Engineer: The target is a DinB family protein: MTEIQNLGKLVQRVYDGKAWHGPSVMDVLKNVDDTISRKKIGDSHSIVQLVLHMVSWRTFVTRRLLGDTTFELSDEDNFPEATDWSTALEKLEASQAELLKAIETISSDQLSEQVASRKYDFYVLLHGIIHHDIYHIGQILLIKKYVH

The starting design is a 78-residue minibinder: GDDDEDDEDDEEEFDNFFDQAERFIQAIFILYFRLDNDDFDDDDDDDDDEELEELLIRALQLPESYDRQFERLFRPRS

The two are predicted to dock like this:
Amino acid sequence: MTEIQNLGKLVQRVYDGKAWHGPSVMDVLKNVDDTISRKKIGDSHSIVQLVLHMVSWRTFVTRRLLGDTTFELSDEDNFPEATDWSTALEKLEASQAELLKAIETISSDQLSEQVASRKYDFYVLLHGIIHHDIYHIGQILLIKKYVH
Amino acid sequence: GDDDEDDEDDEEEFDNFFDQAERFIQAIFILYFRLDNDDFDDDDDDDDDEELEELLIRALQLPESYDRQFERLFRPRS
């Protein structure tokens, strides 16, 4: 299995995989409804805001993988205005499909190419989005456990 | 390959970030495991809970949190 294929598998496992080392995105969102999605700890972001933030970063990675060398996240797009929960879930599902499709379009040789206007390559970017999702999975877990 | 050693400081910065991120992620999952599978939460002894609470605080609200480090490294300054 090539390096890019391994990274694509990790992106999939983080989202809805059967990884026994921790819950996936879909695991932590199980039983979240519109009311729960608005919960947060202190001044942090709510669950729905974290999901939309994850979508924004997945979109950045997707666009850069597809060769859009000038795509940037504005401050507004980085933390989008909260939507209803069903809309956020639809966006998250779409982001997963597009991200996996974009990963399938690149070769392992491209992983060492520098991301335009950045100090990192696509290898770092893909590991970055994987860690980013996992970190926010953890934040969502804590919100669910500590907030009614 | 044409490895540019001038990028070594940047590479160290990303390596340090991923090491710290992995530590924070492991701490979050340890806390999750204790909260979800805590059928022996007999811990009236709070020593282990203090460590978990510190990890929670570090994961969610400290300066130079994961979110701040991620954005600094992956999103350029405006």

How does it sit?

Analyst: Two helices lie against the target. Helix 1 runs from target Tyr120 past His131 to Lys145. Helix 2 returns from target Tyr146 to Trp57, and a trailing loop reaches target Asp75. All structures and outcomes here are computed predictions, not measurements. Each mutant is built on the baseline, the best design so far.

Engineer: What does p.Phe18Leu do in helix 1?

Analyst: It gives a far poorer predicted binder. Phe18 rests against target Val124, His127, Gly128 and His131, while the mutant has no reliable placement. Leucine probably cannot cover the surface that glycine leaves open.

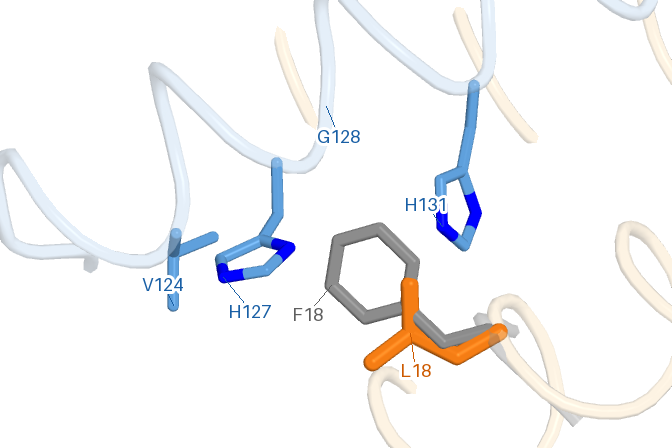
The site of p.Phe18Leu, old side chain gray and new orange, with target Val124, His127, Gly128 and His131 in blue. The close-ups each come from a single predicted structure, whose polar contacts are dashed; the text counts only contacts that most of the models share.

Engineer: And p.Asp67Tyr in helix 2 with p.Pro76Arg in the loop?

Analyst: The modelled interface deteriorates. Asp67 grazes target Tyr135 and His136, and Pro76 leans on target Arg118. The mutant's position is uncertain, and neither replacement can be blamed alone.

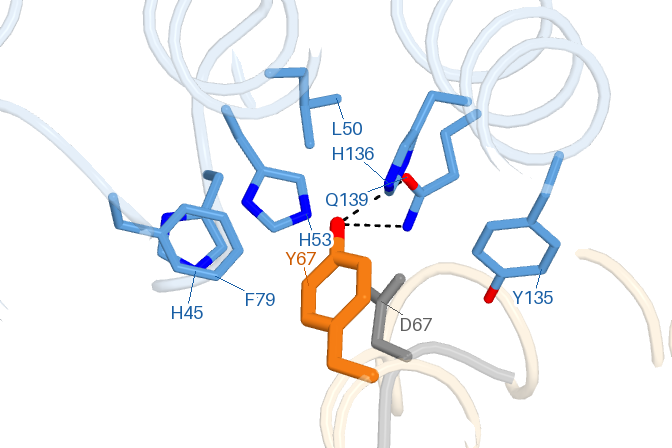
Replacement p.Asp67Tyr amid target residues including His53, Tyr135 and His136.

Engineer: What about p.Leu31Ile in helix 1?

Analyst: Predicted affinity is essentially unchanged, so the baseline stays. Isoleucine loses leucine's contact with target Leu142. Binder Asp10 gains a salt bridge to target Lys119 and binder Ala21 meets target His131, but binder Asp36 loses its bridge to target Lys145.

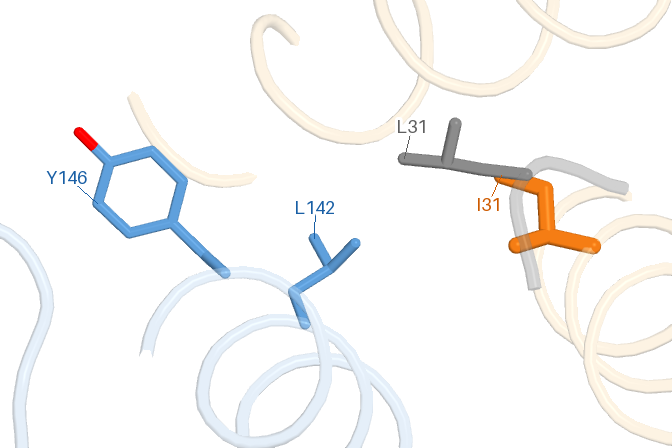
Replacement p.Leu31Ile beside target Leu142 and Tyr146.

Engineer: And p.Leu31Arg?

Analyst: That is expected to reduce affinity. No dependable pose emerges, perhaps because a charge sits badly beside the target's hydrophobic Leu142.

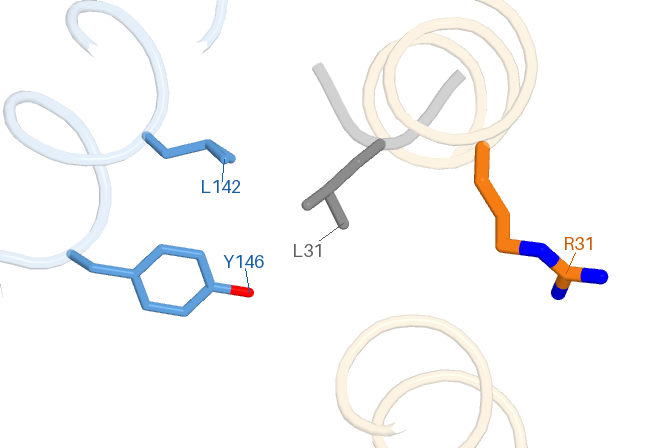
Mutant p.Leu31Arg laid onto the baseline pose, near target Leu142 and Tyr146.

Engineer: How about p.Phe14Leu with p.Leu56Met, one in each helix?

Analyst: This is a poorer predicted binder, with no settled placement. Phe14 normally touches target Tyr120 and Val124, and Leu56 touches target Leu142 and Tyr146. Both stay hydrophobic, so shape may matter at either site.

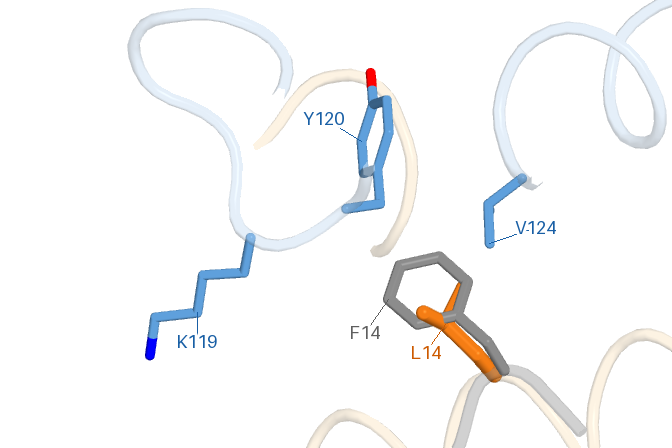
Replacement p.Phe14Leu with target Lys119, Tyr120 and Val124.

Engineer: What of p.Leu60Ile in helix 2 with p.Arg75Ile in the loop?

Analyst: The modelled interface deteriorates sharply, leaving no trustworthy pose. In the baseline, Leu60 contacts target Leu142. Binder Arg75 lies on target Trp57, hydrogen-bonds to the target's Leu73 backbone and pairs with its Asp75. Isoleucine cannot make those polar links, though either replacement could contribute.

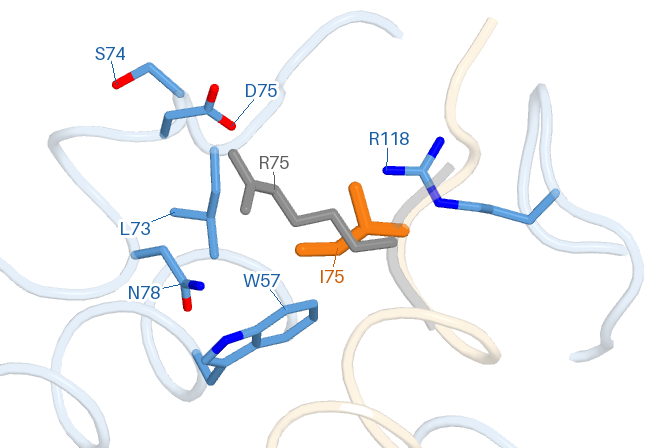
Replacement p.Arg75Ile near target residues including Trp57, Leu73 and Asp75.

Engineer: What about p.Leu56Val with p.Ala59Leu in helix 2?

Analyst: The modelled interface holds about level, and neither is kept. The shorter Val56 retains target Leu142 but loses Tyr146, while position 59 makes no lasting contact either way. Binder Asp10 gains a salt bridge to target Lys119, and binder Asp36 loses its bridge to target Lys145.

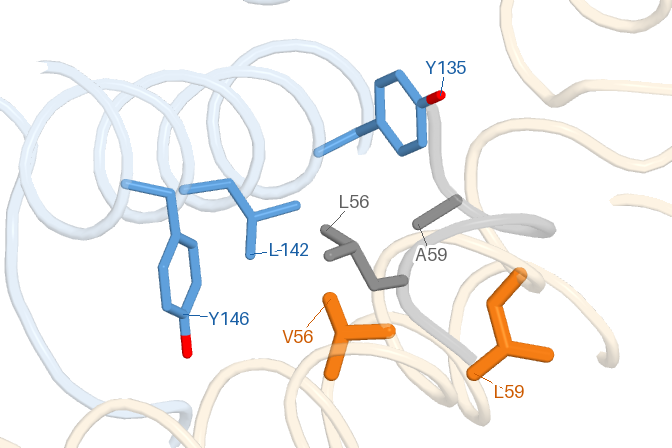
Replacements p.Leu56Val and p.Ala59Leu with target Tyr135, Leu142 and Tyr146.

Engineer: And p.Phe18Met with p.Arg75Ala?

Analyst: Together they are expected to reduce affinity greatly. The mutant cannot be placed confidently, plausibly because it lacks both the ring over target Gly128 and the charge facing target Asp75. The two effects cannot be separated, and the starting design remains the baseline.

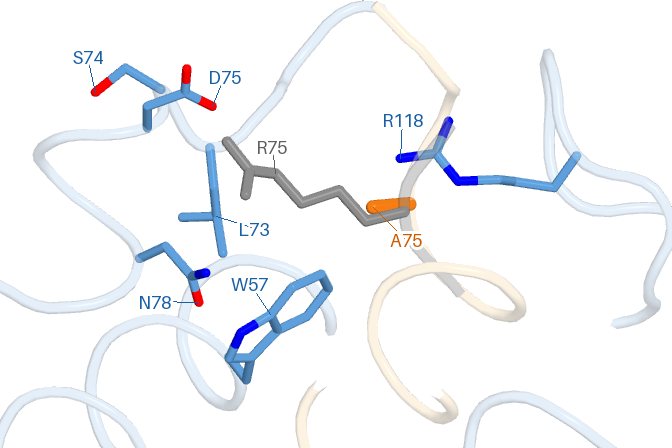
Replacement p.Arg75Ala near target residues including Trp57, Asp75 and Asn78.

Engineer: What does p.Phe70Ser do in helix 2?

Analyst: The modelled interface deteriorates severely. Phe70 fits among target Trp57, Gly128 and His132. Small, polar serine presumably leaves that space empty, and no clear pose remains.

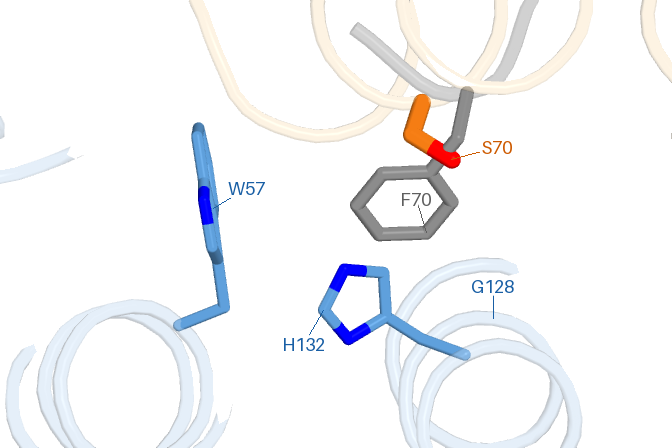
Replacement p.Phe70Ser with target Trp57, Gly128 and His132.

Engineer: And p.Glu22Arg in helix 1 with p.Phe74Leu in helix 2?

Analyst: They make a much poorer predicted binder, without a reliable pose. Glu22 only brushes target His131, whereas Phe74 nestles among target Trp57, Tyr120, Val124, Leu125 and Gly128. Losing that ring is the likelier cause, but the charge reversal may matter too.

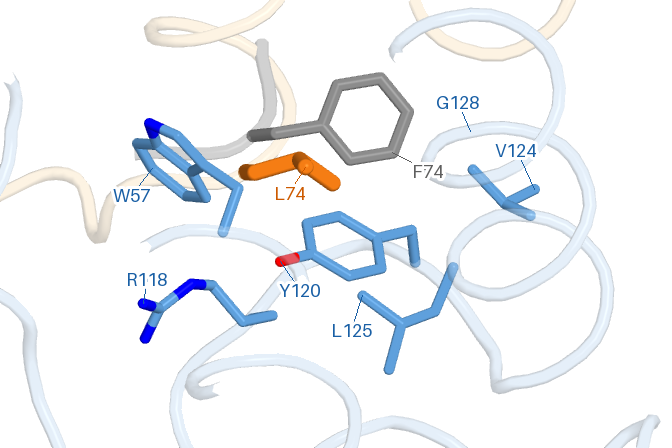
Replacement p.Phe74Leu among target residues including Trp57, Tyr120 and Leu125.

Engineer: What about p.Leu73Ala in the binder's helix 2?

Analyst: It is expected to reduce affinity, and the placement becomes uncertain. This leucine hardly reaches target Tyr120, so contacts don't explain the result.

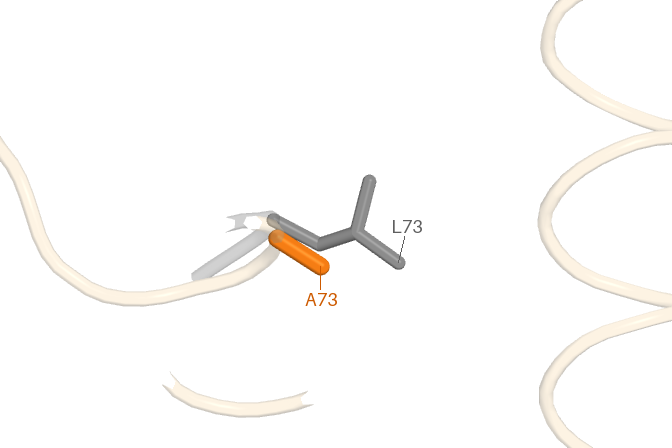
Replacement p.Leu73Ala, with no target residue close enough to draw.

Engineer: Suppose p.Asp67Tyr comes with p.Phe70Arg?

Analyst: The modelled interface deteriorates greatly, with no convincing pose. Arginine puts a charge where phenylalanine meets target Trp57 and His132. As with serine, the lost ring may be responsible, although Tyr67 confounds the comparison.

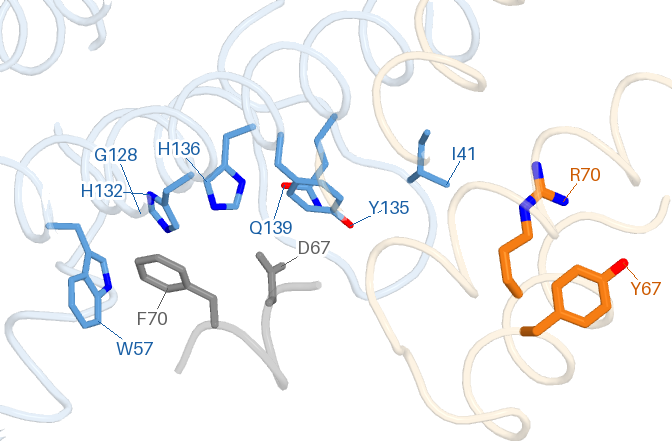
Replacements p.Phe70Arg and p.Asp67Tyr laid onto the baseline pose, near target Trp57, His132, Tyr135 and His136.

Engineer: And p.Ala59Tyr?

Analyst: Expected affinity stays about the same, so it is not adopted. Alanine has no stable contact, and tyrosine merely skims target Tyr135. Binder Asp36 loses its salt bridge.

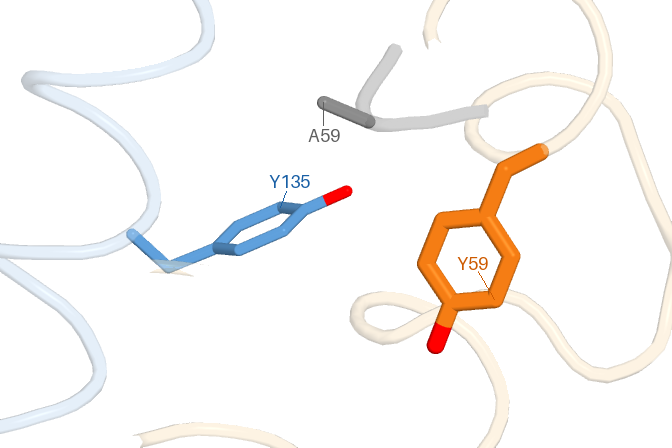
Replacement p.Ala59Tyr by target Tyr135, with the old binder laid onto the new pose.

Engineer: What does p.Pro63Ala do in helix 2?

Analyst: It yields a better predicted binder and becomes the baseline. Proline has no steady contact, whereas alanine meets target Gln139. Binder Asp10 pairs with target Lys119, Glu22 hydrogen-bonds to target His131 and Ile28 reaches target Leu142, though binder Tyr66 stops packing against target His132. Restoring a backbone NH may let the helix settle more regularly.

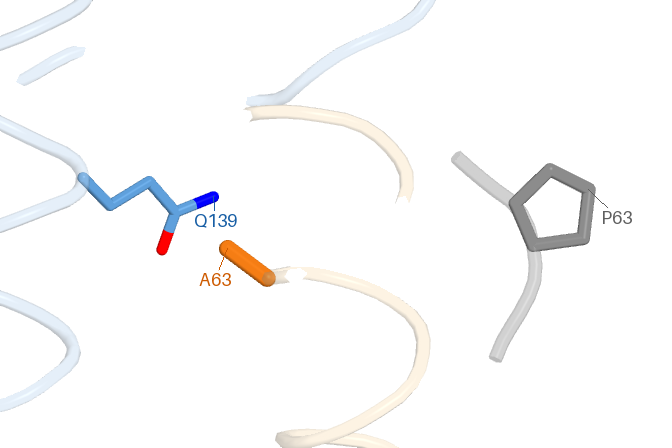
Replacement p.Pro63Ala by target Gln139, with the old binder laid onto the new pose.

Engineer: And p.Tyr32Ala in helix 1?

Analyst: This is expected to enhance affinity and is carried forward. Alanine still touches target Leu141, while binder Asp36 gains packing against target Lys145, and binder Glu71 against target Trp57. The ring may be bulkier than this spot needs.

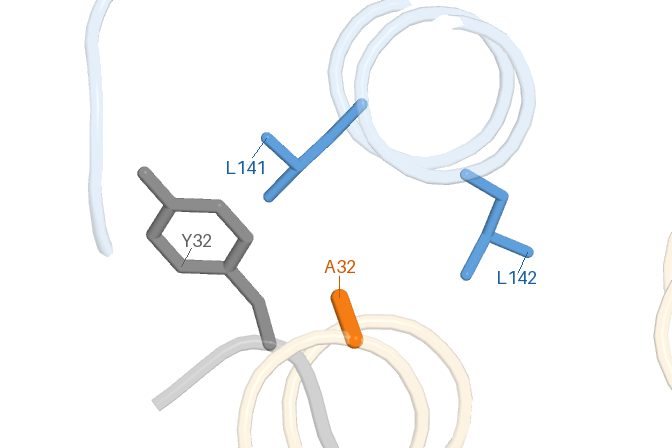
Replacement p.Tyr32Ala beside target Leu141 and Leu142.

Engineer: How about p.Ala21Val with p.Ile28Val in the same helix?

Analyst: The modelled interface improves, and both join the baseline. Ala21 scarcely reaches target His131, but valine contacts His131, Ile134 and Tyr135. Val28 keeps target Gly138 and Leu142. Nearby packing shifts: binder Ile57 gains target Tyr146 and Phe70 gains target Tyr135, for example, while binder Phe18 loses target Val124. Filling space at 21 may help, but neither replacement is isolated.

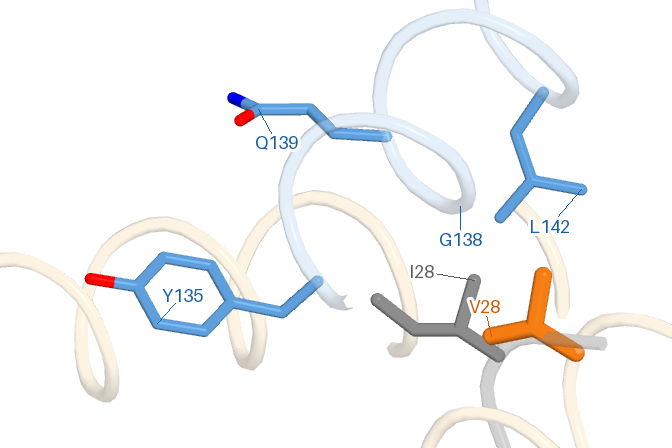
Replacement p.Ile28Val with target Tyr135, Gly138, Gln139 and Leu142.

Engineer: Which design is best overall?

Analyst: The one combining p.Ala21Val, p.Ile28Val, p.Tyr32Ala and p.Pro63Ala, a far better predicted binder than the start, with a confidently modelled interface: GDDDEDDEDDEEEFDNFFDQVERFIQAVFILAFRLDNDDFDDDDDDDDDEELEELLIRALQLAESYDRQFERLFRPRS

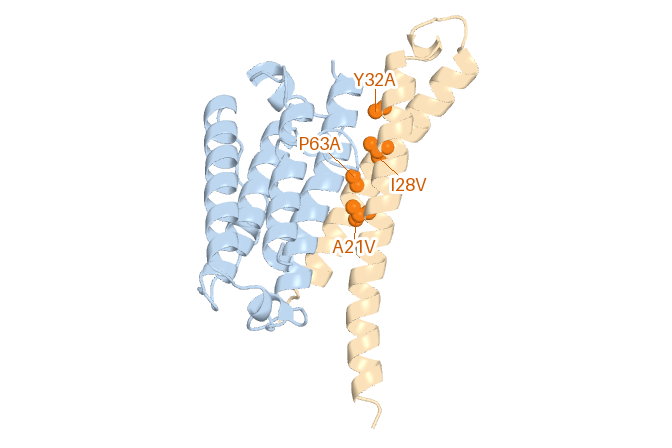
The final complex, target pale blue and binder pale orange, with side chains that differ from the start as orange spheres.

Engineer: What does this target want from a binder?

Analyst: The predictions favor phenylalanine at binder positions 18 and 70, around target Gly128. They also favor keeping binder Phe74 in that cluster and Arg75 opposite target Asp75, though that evidence comes from paired replacements. Compact side chains suit the stretch from target His131 to Leu142: alanine at binder 32 and 63, and valines together at 21 and 28. Binder position 59 tolerates larger residues without benefit. The predictions argue against removing the central rings, putting arginine at 31, trimming binder Leu73 to alanine or leaving proline at 63.